# Mutating a minibinder against the phosphohistidine phosphatase SixA

The target is SixA from Desulfosarcina: MFLVRHAKSSWKDPRLSDHQRPLNKRGKKAASEMARRLKRLGVKPDVIVSSDARRALDTAAAMAEGLGLSKEVVRPMPELYGAASKEILEIVLRFDDNWQQVMVVGHNPGFTELANRFYPHFIANVPTAGVVELRFDAPSWRHIRRDNLEFSRFDFPKNKESG

The starting binder is: MRAEVEELREEVRALQRETERADLDPDERMDILTALRNILKFLEDMFAKGEAPEEVRAAYEESRALLPELRRELRELVEERARKRAQ

Every structure and binding effect here is a model's prediction, and none has been measured.

## 1. D27E + K84Q + R85K

D27E + K84Q + R85K: a better binder, as predicted against the starting design. At position 27, early in binder helix 2, the longer glutamate keeps aspartate's hydrogen bond to target S9, packing on W11 and salt bridge with R21. It trades a hydrogen bond to W11 for one to H6 and also pairs with R55. In helix 3, Q84 settles against target D18, while K85 rests on Y81 as arginine did. The extra reach at 27 may help, though no mutation is tested alone. This mutant becomes the reference.

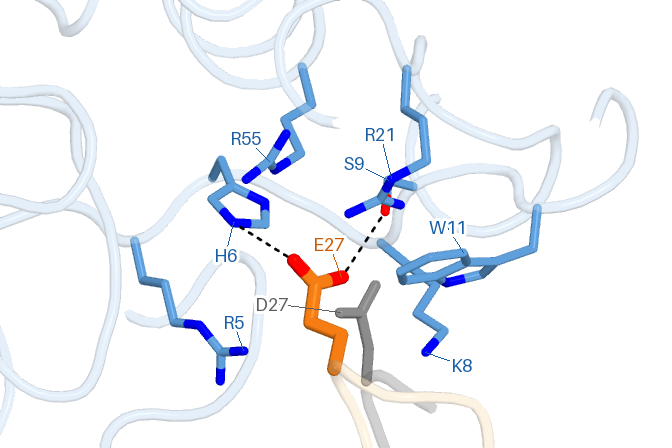
D27E near target H6, S9, W11, R21 and R55, with the old side chain gray, the new one orange and target residues blue. In every panel, a dashed line is a polar contact in that particular model; the discussion ignores those that don't recur across predictions.

## 2. N38Q + F42R

In the N38Q + F42R mutant, predicted recognition of the target is essentially intact. On helix 2, Q38 gives up asparagine's hydrogen bond to the backbone of target A124, but bonds to N116 and extends its packing to T112. R42 lies on target F122 as phenylalanine did, probably using its long aliphatic stem. Gains and losses seem to balance, and the reference stays.

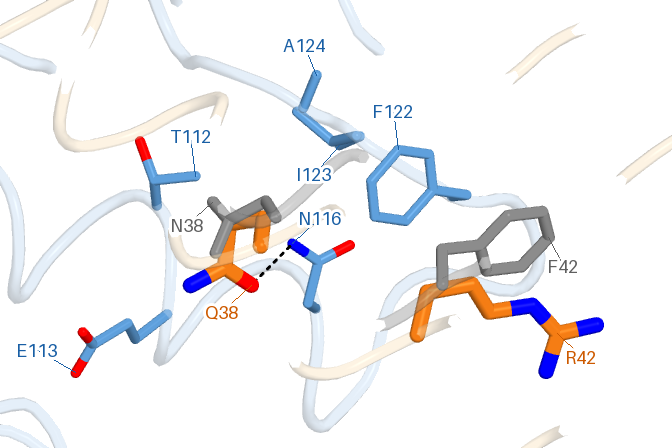
N38Q and F42R with target T112, N116, F122 and A124.

## 3. E11D + R81H

Built from the reference, E11D + R81H is predicted to be the weaker binder. E11, in helix 1, only grazes target A124, and aspartate makes no lasting contact. In helix 3, H81 hydrogen-bonds to target D18 and packs on Y81, but loses arginine's bond to the N108 backbone. Binder D25 also loses its bond to target W11. These losses may outweigh removing a positive charge from beside target R55. Neither mutation is kept.

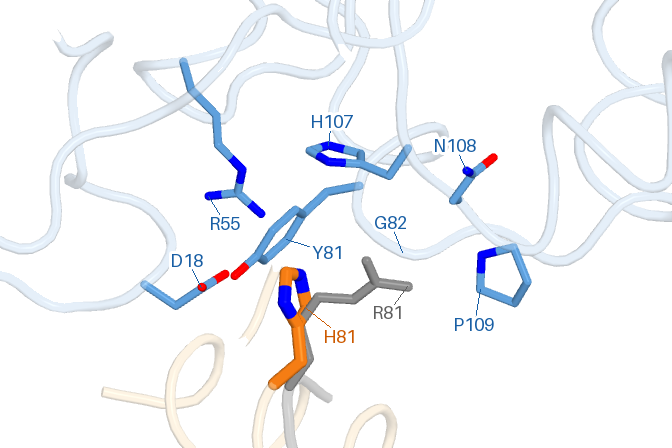
R81H among target D18, R55, Y81 and N108.

## 4. E11D + A35L

The E11D + A35L change badly hurts predicted binding, and the model cannot place the binder reliably. In the reference, A35 on helix 2 sits against target A124, where leucine may be too bulky. E11D also appeared in the milder setback of mutant 3, which casts more suspicion on leucine. The reference stands.

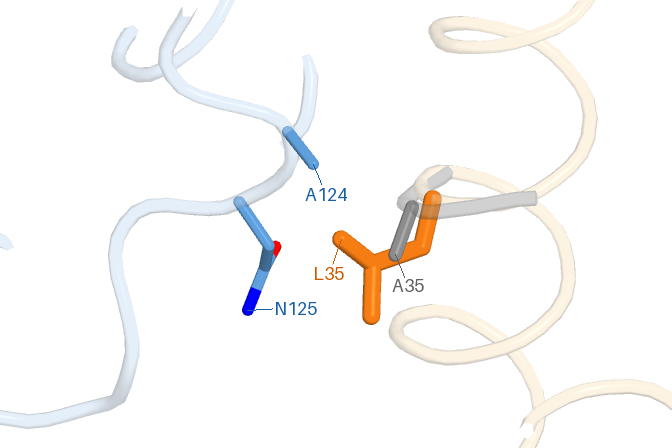
A35L beside target A124 and N125.

## 5. M30D + F42L

M30D + F42L: a much worse binder in the prediction, with no trustworthy placement. M30 on helix 2 brushes target N108 and P109, and a carboxylate there could be costly to shield from water. Leucine at 42 might cover target F122 less well than phenylalanine. The two effects cannot be separated, and both mutations are dropped.

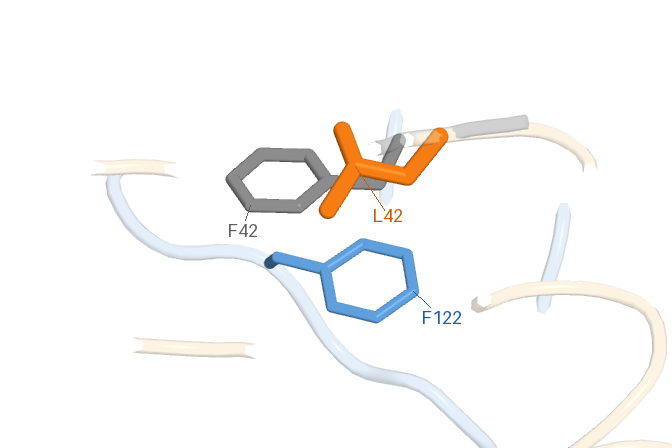
F42L beside target F122.

## 6. D25E + A35K + Q84N

In the D25E + A35K + Q84N mutant, predicted recognition is far poorer, and the binding geometry is uncertain. D25, in the loop before helix 2, pairs with target K8 and hydrogen-bonds to W11, contacts that a longer acid could disturb. N84 may fall short of target D18. Lysine at 35 again puts a large side chain against target A124, making crowding a plausible cause. The reference is unchanged.

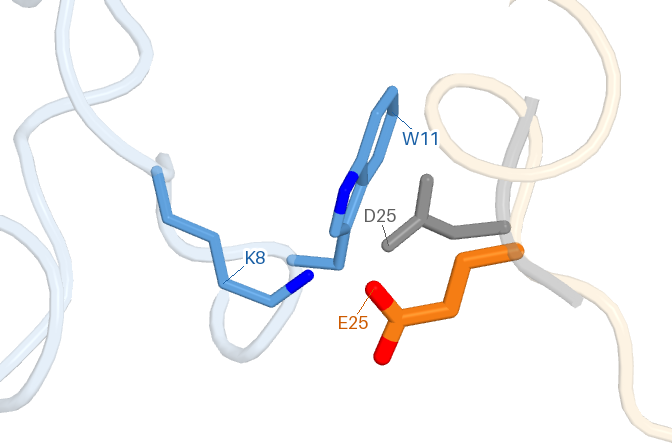
D25E with target K8 and W11.

## 7. L8F + E27A + Q84M

The L8F + E27A + Q84M mutant is expected to bind more weakly than the reference, and it docks differently. A27 still touches target W11 but cannot hydrogen-bond to H6 and S9 or pair with R21 and R55. Position 8, in helix 1, moves from target F122 to A124, and M84 leaves D18. Removing the acid from a basic patch is a likely contributor. Nothing is carried forward.

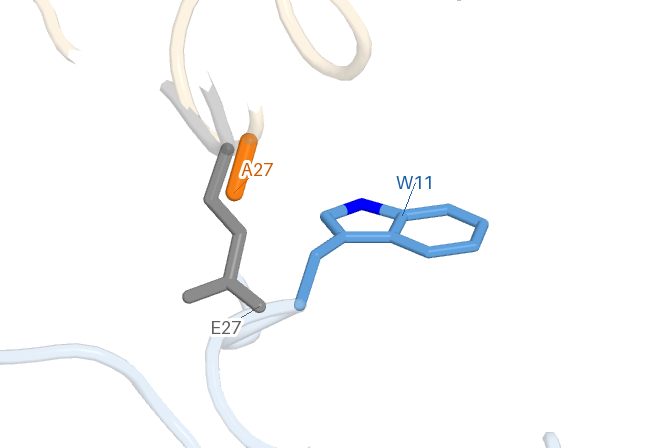
E27A near target W11, with the old binder laid onto the new pose.

## 8. E27D + K41R

The E27D + K41R change greatly helps predicted binding. The binder shifts, and the restored D27 sits differently than at the start: it hydrogen-bonds to the side chain and backbone of target S9, packs on T128, and bonds through its own backbone to R5. Further along helix 2, R41 forms a salt bridge with target E113, where lysine had no stable partner.

Binder M30 now packs on target N108 and P109, and P26 on R21, while L8 leaves F122. Helix 2 appears better seated, perhaps through both mutations together. This is the new reference.

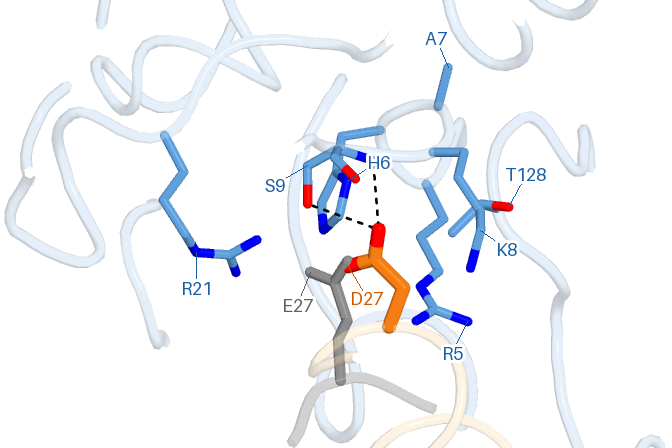
E27D with target R5, S9, R21 and T128.

## 9. V5I + A35S

V5I + A35S: a far worse binder by prediction, without a dependable docked structure. V5, in helix 1, has no persistent target contact, so isoleucine might act through the binder's own packing. Serine adds only a hydroxyl at 35, against target A124. The contacts do not explain so large a loss, and the reference stays.

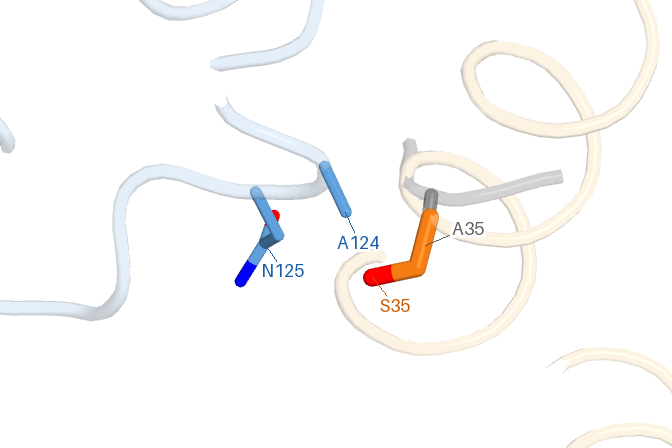
A35S next to target A124 and N125.

## 10. A35S + F42R + R81E

In the A35S + F42R + R81E mutant, computed recognition is much poorer, and the binder's position is unresolved. The first two mutations face target A124 and F122. The third reverses the charge of a helix 3 residue that now packs on target W11. F42R was tolerated in mutant 2, so suspicion falls more on the other two. The set is discarded.

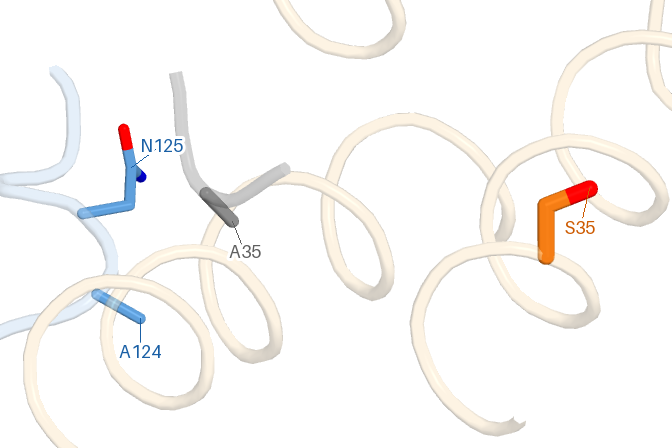
A35S near target A124 and N125, with the mutant laid onto the earlier design's pose.

## 11. A35S + F42R + E55V

Made from the same reference, A35S + F42R + E55V is predicted to be the stronger binder. S35 keeps the packing on target A124, and R42 that on F122. Position 55, in helix 3, makes no steady contact before or after, so the contacts leave the gain unexplained.

Serine can evidently fit at 35. The contrast with mutant 10 points to harm from R81E, help from E55V, or both. All three mutations enter the reference.

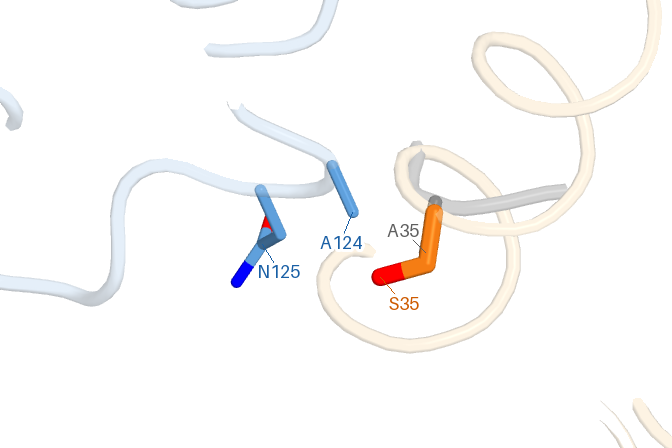
A35S against target A124 and N125.

## 12. N38Q + R41I

The N38Q + R41I change helps predicted binding. Q38 again loses the hydrogen bond to the target's A124 backbone, but packs across T112, E113, F122 and A124. I41 keeps contact with target E113 without a salt bridge, while binder R37 still pairs with that acid. Broader packing may repay the lost polar contacts. Since N38Q was part of a neutral pair in mutant 2, any benefit may depend on its neighbors. This mutant becomes the reference.

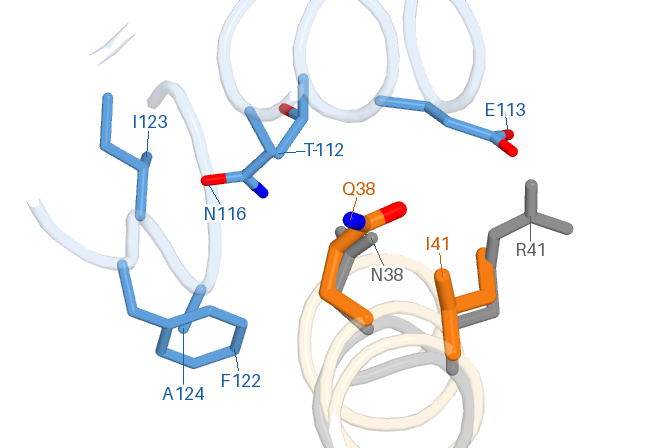
N38Q and R41I with target T112, E113, F122 and A124.

## 13. D25V + R37K + R42K

D25V + R37K + R42K: a much worse predicted binder. The helix 2 lysines preserve the main contacts, K37 with target P109 and E113, and K42 with F122. Valine at 25, however, forfeits the salt bridge to target K8. Nearby, binder P26 loses target R21, and D27 loses R5 and K8. This end of the helix seems to loosen, although the lysines may share the blame. The reference holds.

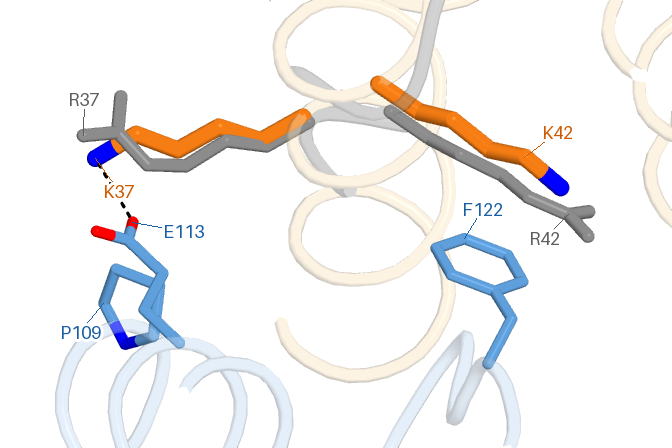
R37K and R42K with target P109, E113 and F122.

## 14. R37L + R42K

In the R37L + R42K mutant, modelled recognition is far poorer, with no credible docking. Leucine could pack on target P109 but cannot replace the salt bridge to E113, which I41 cannot supply either. R42K, facing target F122, is shared with mutant 13 and may itself be costly. Neither is adopted.

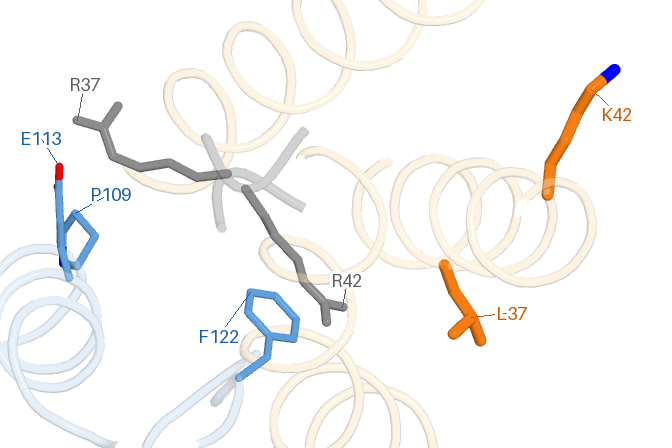
R37L and R42K near target P109, E113 and F122, with the mutant laid onto the earlier design's pose.

## 15. M30Q + D31I + R42Q

Relative to the reference, M30Q + D31I + R42Q is predicted to bind far more weakly, and no reliable complex emerges. D31 on helix 2 pairs with target R5 and hydrogen-bonds to N125, and isoleucine can do neither. The glutamines also alter side chains that pack on target N108, P109 and F122. Losing the acid is a plausible cause, but it is not isolated. The reference remains.

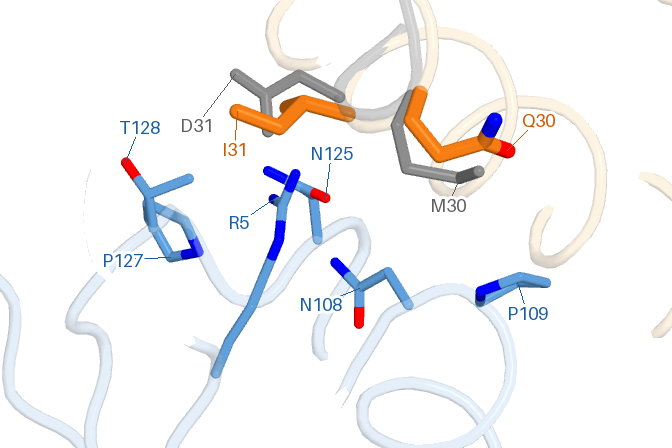
D31I and M30Q near target R5, N108, P109 and N125, with the mutant laid onto the earlier design's pose.

## 16. D31E + L66V

The D31E + L66V change severely hurts predicted binding and leaves the docking in doubt. Glutamate keeps the charge at 31, but its extra methylene may misalign it with target R5 and N125. L66, in helix 3, scarcely reaches target A124, so valine might instead disturb the binder's core. Both are rejected.

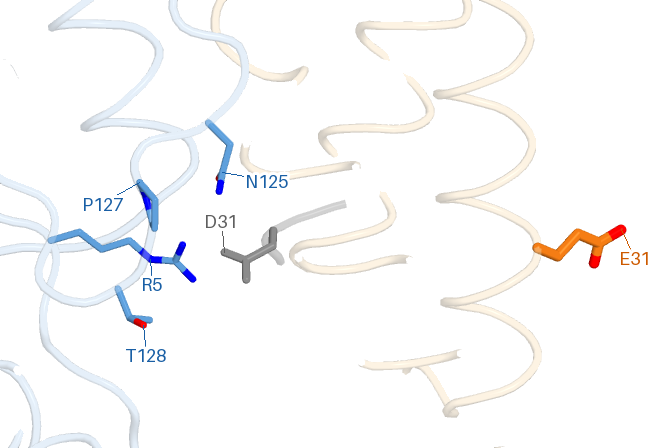
D31E near target R5 and N125, with the mutant laid onto the earlier design's pose.

## The best design and what SixA favors

Mutant 12 is the best overall, with a confidently modelled interface and far better predicted binding than the start. It carries A35S + N38Q + K41I + F42R + E55V + K84Q + R85K, with D27 restored.

Its sequence is: MRAEVEELREEVRALQRETERADLDPDERMDILTSLRQILIRLEDMFAKGEAPEVVRAAYEESRALLPELRRELRELVEERARQKAQ

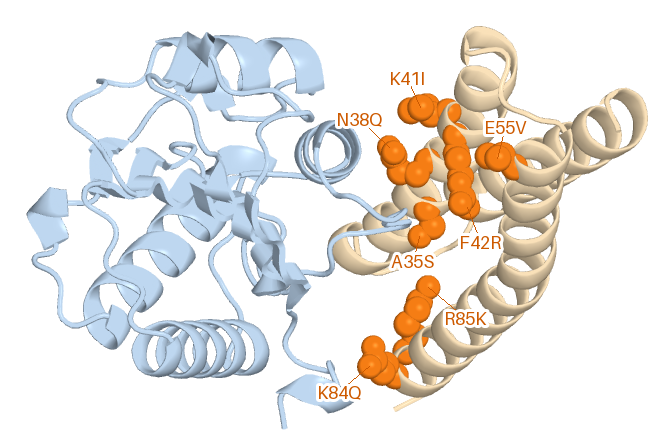
The final complex, with the target pale blue, the binder pale orange and side chains that differ from the start as orange spheres.

The predictions favor an interface carried by helix 2 and the loop before it. At one end, they favor acids: binder D25 and E28 pair with target K8, D27 bonds to S9, and D31 meets R5 and N125. In the middle, they favor close packing, with binder P26 on target W11 and R21, M30 and T34 on N108 and P109, and a small alanine or serine at 35 against A124. At the far end, they favor R37 paired with target E113, glutamine at 38 together with isoleucine at 41, and arginine or phenylalanine at 42 over target F122.

Mutants that enlarge 35 beyond serine, remove the acid at 25, 27 or 31, lengthen it at 25 or 31, or replace M30, R37 or R81 all fare worse in the predictions, as do those with leucine, lysine or glutamine at 42. Each also carries other mutations, so these are changes to avoid provisionally until tested singly.